The target is actin-related protein 2/3 complex subunit 5 from Trypanosoma, or a domain of it: MSRMAPLLDKVENIPFPNLTFPHIRNIASELVTMGASDADIERELTSLTSQQQDTLMKVLYCCLEHDSKSSSTYFRWHAKLYALVGPGSITRVLTEKKV

The starting binder is a nanobody: EVQLVESGGGLVQAGGSLRLSCAASGFTISSYYATWYRQAPGKEREWVAAISPDGYTLYADSVKGRFTISRDNSKNTVYLQMNSLKPEDTAVYYCNVDSDYDDYDYQDYWGQGTQVTVSS

Structure prediction before any mutation:
């Protein structure tokens, strides 16, 4: 069962410029406490829809900006997500942030 | 014993460059995620740059375009090349590496830090 999908669904409609750490604190907590191996991360990411993957990309940028203490966890997830979805997801997400 | 040692810090004028090194002993750094952090007096430690085992890199907005993280597996070392240094880059810089959470072998290592001082 994907632990991330329902959490991502709750925030998917918040435009990236308006997304703040309080909105995603539960997701950040899950990422930090899950203790996921690289294989676990890959399995979780492939279970997500393209929309959920883009939402997670936004969430991870927010986490990196606001919670440096756990940045190694967030970077690990970000690197695996990038490997799966490619640079197009980053372009879409960053274009949204400018709006 | 396992050890990370940072070096390459020092005093430099604004606009100058420094290259920090993070040398690992007692383990092979090639399979690790590596992150540089910095902490200025009176501020919280912040991440600066990160590199994955596959070579993917990411930078904090404050250093993007000026700093480059790299890894040389033959020397078991991670580097941070810092160009166009500004006084606000003054901090103690720390190297952190961590391994995969597979089973119970997670390892999380930190260096002692190296001081970077950028004068105006």
């Amino acid at each position: 069962m994907s632990r991330m999908a329902p959490l991502l669904d709750k925030v998917e409609n918040i435009p990236f410029p308006n997304l703040t750490f309080p909105h995603i604190r539960n997701i950040a907590s899950e990422l930090v406490t899950m203790g996921a191996s690289d294989a676990d991360i890959e399995r979780e990411l492939t279970s997500l829809t393209s929309q959920q993957q883009d939402t997670l990309m936004k969430v991870l940028y927010c986490c990196l900006e606001h919670d440096s203490k756990s940045s190694s966890t967030y970077f690990r997830w970000h690197a695996k997500l990038y490997a799966l979805v490619g640079p197009g997801s980053i372009t879409r997400v960053l274009t949204e942030k400018k709006v | 014993e396992v050890q990370l040692v940072e070096s390459g810090g020092g005093l430099v004028q604004a606009g100058g460059s420094l290259r920090l090194s993070c040398a690992a002993s007692g383990f092979t750094i090639s399979s690790y995620y590596a992150t540089w952090y910095r902490q200025a007096p009176g501020k919280e430690r912040e991440w600066v740059a990160a590199i994955s085992p596959d070579g993917y890199t990411l930078y904090a907005d404050s250093v993007k375009g000026r700093f480059t993280i790299s890894r040389d597996n033959s020397k078991n070392t991670v580097y941070l090349q810092m160009n166009s240094l500004k006084p606000e880059d003054t901090a103690v810089y720390y190297c952190n590496v961590d391994s995969d959470y597979d089973d119970y072998d997670y390892q999380d290592y930190w260096g002692q830090g190296t001081q970077v001082t950028v004068s105006s």

The site is mostly helical, with target Phe75 and Arg76 at its heart and a loop, Gly35 to Ser37, leading into Asp38 at one side. The binder's CDR2 gathers around target Phe75, its CDR1 residue Tyr33 spans target Asp38, Phe75 and Arg76, and its CDR3 meets Arg76 and the loop. Framework Tyr37 and Trp47 cover a patch formed by target Leu64, Ser68 and Ser71.

Numbering is sequential along each chain and follows no antibody scheme. Nothing here is measured: all structures and binding effects are computational predictions. Each mutant is made from, and compared with, the best design so far, called the incumbent.

For p.Tyr33Ser with p.Tyr101Ala, the predicted binding verdict is strongly unfavorable. Binder Tyr33 hydrogen-bonds to target Asp38 and rests against Phe75 and Arg76, while binder Tyr101 lies along the loop. With both rings gone, the complex cannot be modelled reliably. Lost packing is a likely cause, though neither substitution can be singled out.

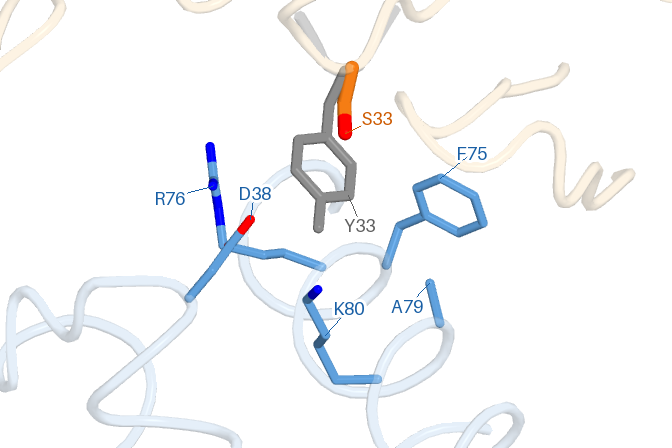
The p.Tyr33Ser substitution is overlaid on the incumbent's pose, with the old side chain gray, the new one orange, and target residues including Asp38, Phe75 and Arg76 blue. These views use one predicted model apiece and draw its polar contacts as dashes; the text counts only contacts that most of the models share.

Swapping in p.Ser99Phe is predicted to leave a much weaker binder. Binder Ser99 hydrogen-bonds to target Arg76 through its backbone. Phenylalanine could in principle do the same, yet the mutant has no dependable placement, suggesting that the ring disturbs this part of CDR3.

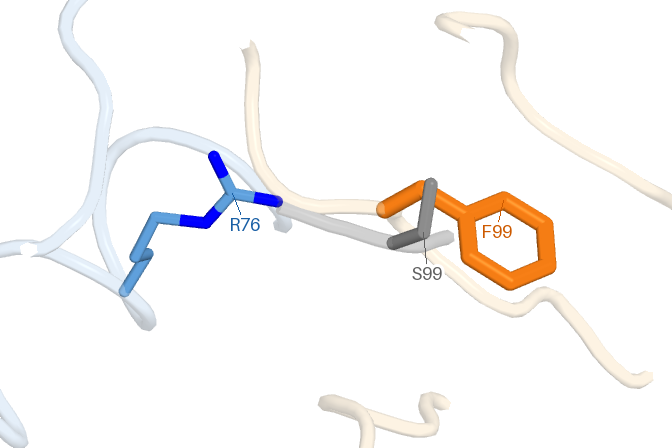
Binder p.Ser99Phe is shown beside target Arg76.

When evaluated, p.Ser99Tyr greatly hurts predicted binding. Again the pose is uncertain, and with it the backbone bond to target Arg76. Adding a hydroxyl does not rescue the ring, which points to bulk as the problem.

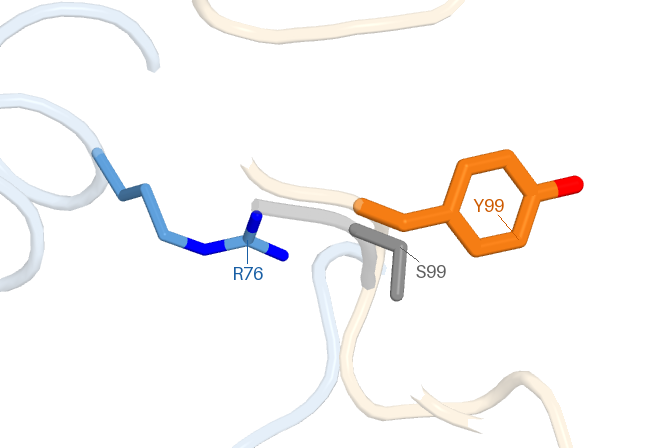
Binder p.Ser99Tyr is shown beside target Arg76.

For p.Asp103Arg, the computed verdict is favorable, and the mutant becomes the incumbent. Neither side chain at this CDR3 position keeps a steady contact with the target, so contacts do not explain the gain. Reversing a charge may ease repulsion within the aspartate-rich CDR3.

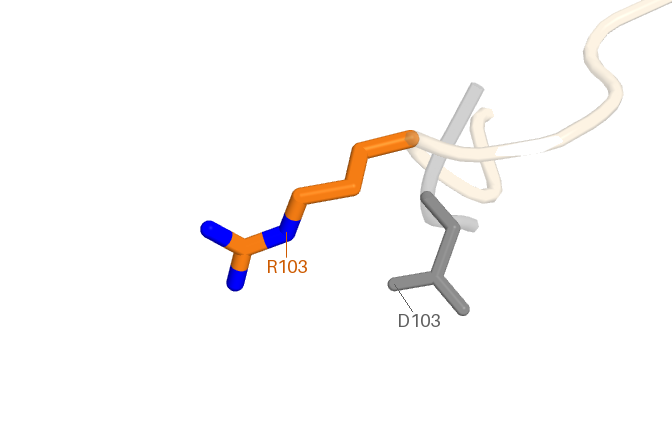
Binder p.Asp103Arg is shown with no target residue near enough to draw.

Introducing p.Thr35His is expected to make the nanobody a far weaker binder. Its Thr35, in CDR1, only grazes target Ser71 and Ser72, and the mutant cannot be placed with confidence. A space that accepts threonine may be too tight for an imidazole ring.

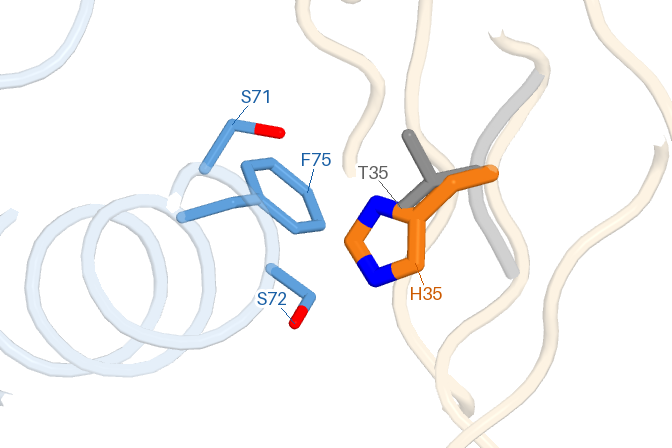
Binder p.Thr35His is overlaid on the incumbent's pose near target Ser71, Ser72 and Phe75.

On evaluation, p.Tyr101Arg helps predicted binding and is carried forward. The tyrosine lies against target Gly35, Ala36 and Ser37. Arginine keeps only Ser37 and approaches the like-charged target Arg76, while binder Asp100 loses its own contact with Ser37. These changes do not account for the gain, though arginine may suit its acidic CDR3 neighbors.

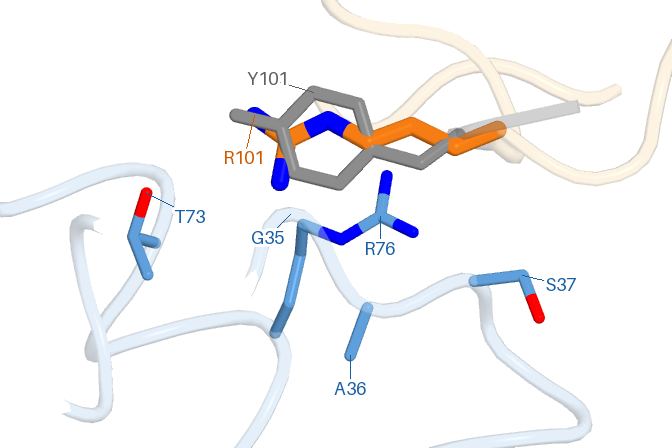
Binder p.Tyr101Arg is shown with target Gly35, Ala36, Ser37, Thr73 and Arg76.

Looking at p.Arg101Leu, the predicted verdict is strongly unfavorable. Leucine trades contact with target Ser37 for Gly35 and Ala36, and removes the positive charge near Arg76. Hydrophobic contact with the loop seems a poor replacement for a long, polar side chain.

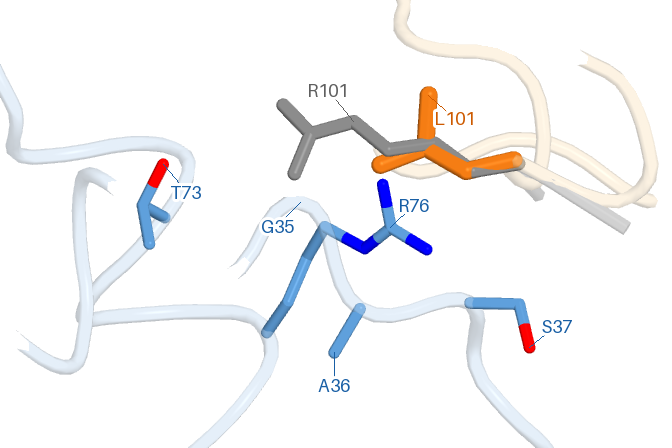
Binder p.Arg101Leu is shown with target Gly35, Ala36, Ser37, Thr73 and Arg76.

Swapping in p.Asp100Tyr leaves a much weaker binder in the prediction. Binder Asp100 forms a salt bridge with target Arg76 and hydrogen-bonds to the backbone of target Asp38, despite that residue's like charge. Tyrosine yields no trustworthy pose, plausibly because it is both bulky and uncharged.

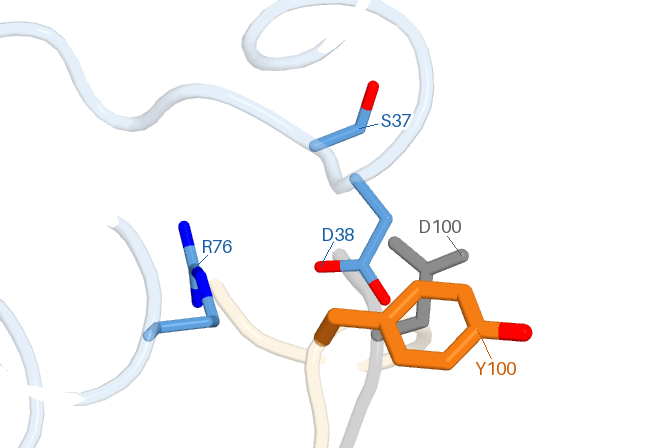
Binder p.Asp100Tyr is shown with target Ser37, Asp38 and Arg76.

Evaluated together, p.Asp100Ser and p.Asp102Val badly hurt computed binding. Serine cannot make the salt bridge to target Arg76, and valine replaces an aspartate that leans on target Ser37 in the incumbent. The mutant's placement is unresolved, and either change could be responsible.

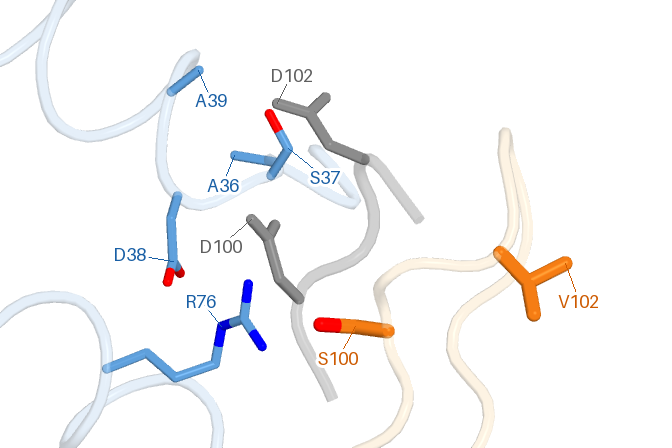
Binder p.Asp100Ser and p.Asp102Val are overlaid on the incumbent's pose near target Ser37, Asp38 and Arg76.

For p.Tyr56Asn, the modelled verdict is strongly unfavorable. Binder Tyr56, in CDR2, nestles among target Phe75, His78, Ala79 and Tyr82 and hydrogen-bonds to His78. No reliable complex emerges with asparagine, which can form hydrogen bonds but is probably too small to cover this largely aromatic helix face.

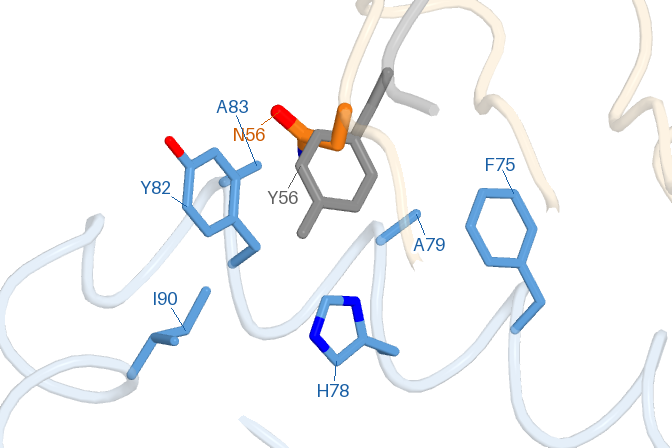
Binder p.Tyr56Asn is shown with target Phe75, His78, Ala79 and Tyr82.

With p.Asp100Lys swapped in, the nanobody is predicted to bind far more weakly. The acid that pairs with target Arg76 becomes a base, and the pose is no longer well defined. Any attraction to target Asp38 apparently fails to make up for the lost aspartate.

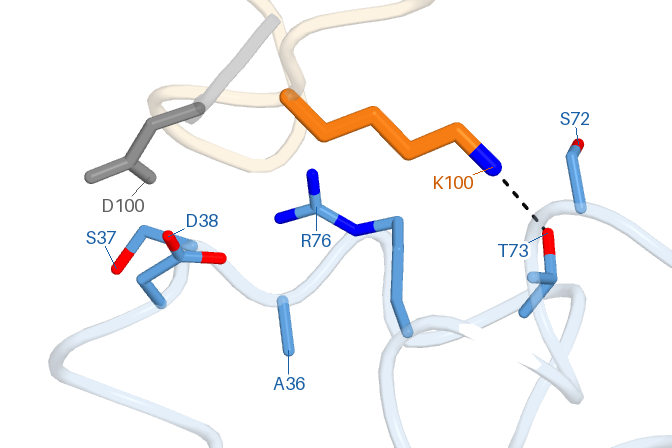
Binder p.Asp100Lys is shown with target residues including Ser37, Asp38 and Arg76.

Assessed as a pair, p.Leu58Met and p.Asp102Glu greatly hurt predicted binding. Methionine keeps the CDR2 leucine's contacts with target Phe75 and His78 and also reaches Tyr61 and Leu64. Glutamate only brushes target Ser37, against which aspartate sits closely. The two effects cannot be separated, but wider contact evidently does not guarantee a better design.

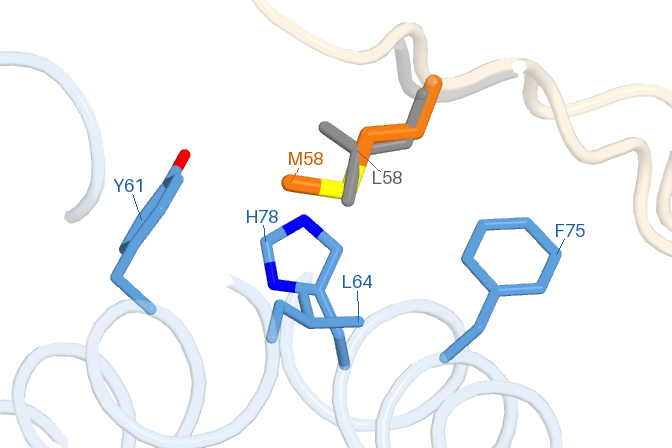
Binder p.Leu58Met is shown with target Tyr61, Leu64, Phe75 and His78.

Looking at p.Asp98Glu, the predicted verdict is favorable, and this mutant takes over as incumbent. Binder Asp98 has a salt bridge to target Arg76 but by now lacks the hydrogen bond to target Ser72 seen in the starting design. Glutamate makes both, probably through its extra reach. Binder Arg101 also gains a hydrogen bond to target Ser72 and settles against Arg76.

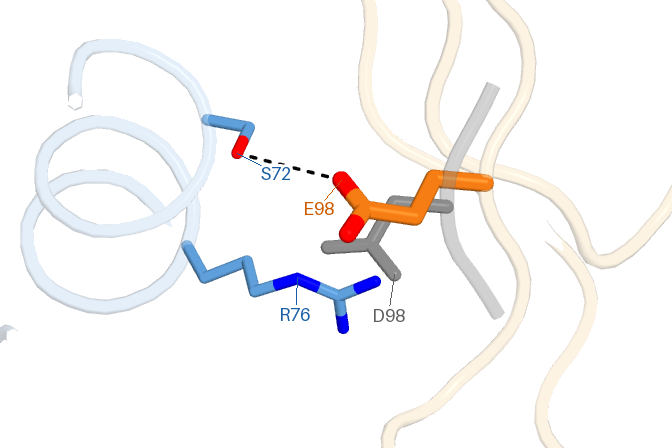
Binder p.Asp98Glu is shown with target Ser72 and Arg76.

Swapping in p.Ser52Ala is expected to leave about as good a binder, and the incumbent keeps its serine. Both residues sit against target Phe75, so the hydroxyl at this CDR2 position appears dispensable.

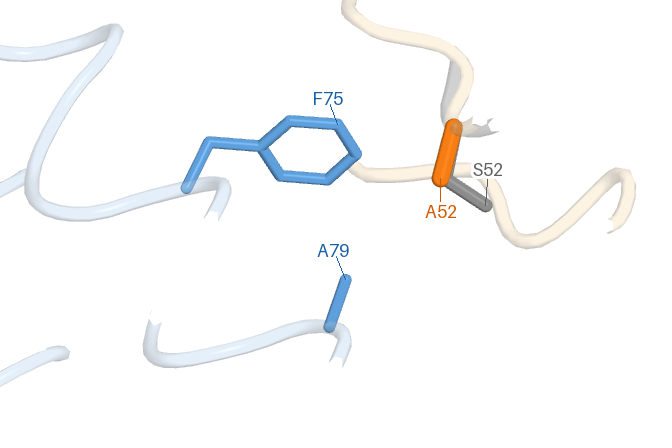
Binder p.Ser52Ala is shown with target Phe75 and Ala79.

When evaluated, p.Tyr33Arg severely hurts modelled binding. It removes the ring that lies against target Phe75 and Arg76, along with the tyrosine's hydrogen bond to Asp38, and no convincing pose results. Arginine might pair with target Asp38, but it probably fits less well and may be repelled by Arg76.

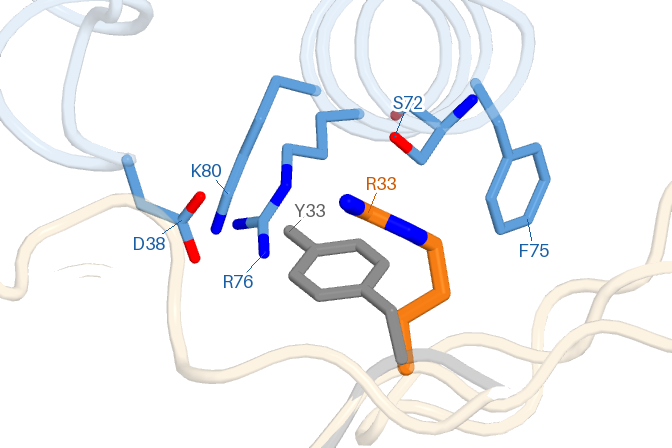
Binder p.Tyr33Arg is overlaid on the incumbent's pose near target Asp38, Phe75 and Arg76.

For p.Tyr56Val with p.Ser99Glu, the computed verdict is strongly unfavorable. Valine removes the ring and hydroxyl beside target His78, while glutamate adds size and charge where the binder's backbone meets target Arg76. The new contacts cannot be established. Both positions have proved sensitive alone, so either could contribute.

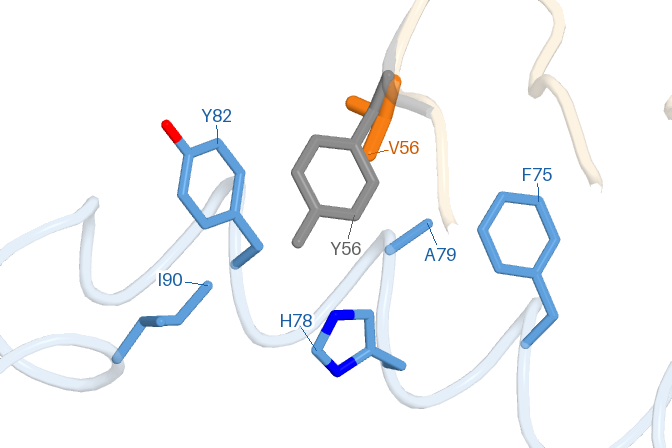
Binder p.Tyr56Val is overlaid on the incumbent's pose near target Phe75, His78, Ala79 and Tyr82.

Introducing p.Ser52Thr and p.Glu98Asp is predicted to give a far weaker binder. The mutant has no secure placement. Returning to aspartate undoes the earlier gain at target Ser72 and Arg76, and the branched threonine may crowd target Phe75, although its effect is not isolated.

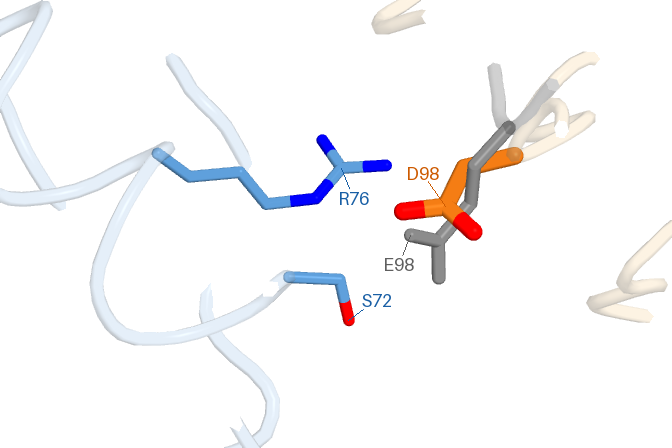
Binder p.Glu98Asp is overlaid on the incumbent's pose near target Ser72 and Arg76.

Evaluated together, p.Ser31Thr and p.Asp105Tyr help predicted binding, and both join the incumbent. Neither position, in CDR1 and CDR3 respectively, touches the target consistently before or after, so contacts offer no explanation. An effect on loop shape or charge is possible, but neither substitution can be credited alone.

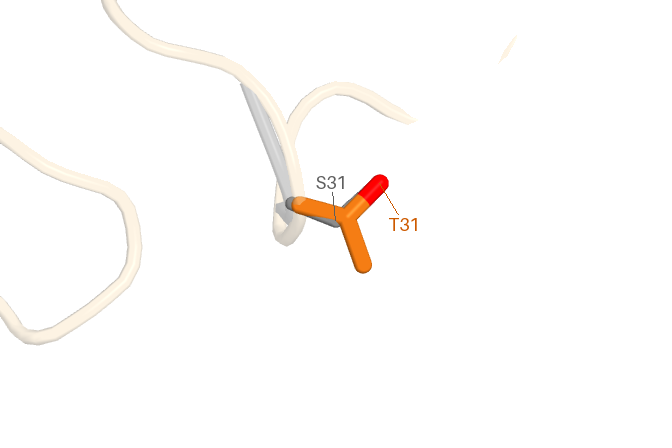
Binder p.Ser31Thr is shown with no target residue near enough to draw.

For p.Tyr33Leu with p.Ile51Thr, the predicted verdict is strongly unfavorable. Leucine still meets target Phe75 and Arg76 but loses both the hydrogen bond and the packing with Asp38. Binder Arg101 also loses its bond to target Ser72. Binder position 51 only skims target Phe75 with either residue, so the contacts point toward position 33, though threonine could also unsettle CDR2.

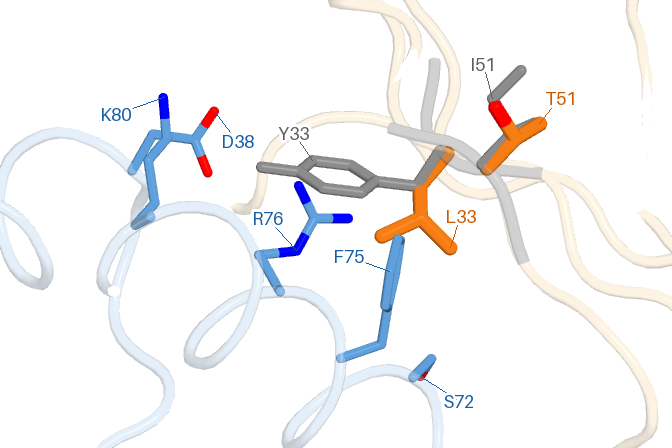
Binder p.Tyr33Leu and p.Ile51Thr are shown with target Asp38, Ser72, Phe75 and Arg76.

The best design overall carries p.Ser31Thr, p.Asp98Glu, p.Tyr101Arg, p.Asp103Arg and p.Asp105Tyr. Its interface is modelled with confidence, and it is predicted to bind far better than the starting nanobody.

Its sequence is: EVQLVESGGGLVQAGGSLRLSCAASGFTISTYYATWYRQAPGKEREWVAAISPDGYTLYADSVKGRFTISRDNSKNTVYLQMNSLKPEDTAVYYCNVESDRDRYYYQDYWGQGTQVTVSS

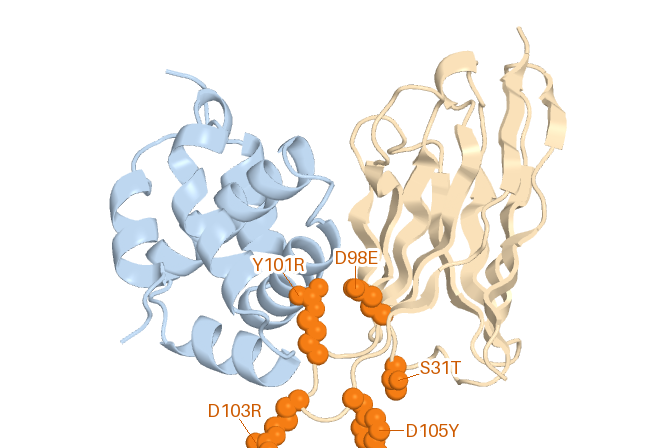
The final complex is shown with the target pale blue, the binder pale orange, and side chains that differ from the start as orange spheres.

Against this target, the predictions favor aromatic cover around Phe75, supplied by binder Tyr33 and Tyr56, which also hydrogen-bond to target Asp38 and His78 respectively. Binder Ala50, Leu58 and a small residue at 52, either serine or alanine, complete that patch. Framework Tyr37 hydrogen-bonds to target Ser71, and framework Trp47 to target Leu64 and Ser68, though alternatives to these two are untested.

Around target Arg76, the predictions favor a polar CDR3. Binder Glu98 supplies the salt bridge and reaches target Ser72, while binder Ser99 offers its backbone. Binder Asp100 holds the backbone of target Asp38, although its own salt bridge is absent from the final model. Binder Arg101 lies against Arg76 despite the shared charge and ends up hydrogen-bonded to target Ser72 and Thr73. Away from the interface, arginine is preferred to aspartate at binder position 103, and Thr31 with Tyr105 is favored as a pair.

On the binder, the predictions argue against replacing the tyrosines at 33 and 56, putting rings at 35 or 99, giving up the aspartate at 100, or using leucine at 101.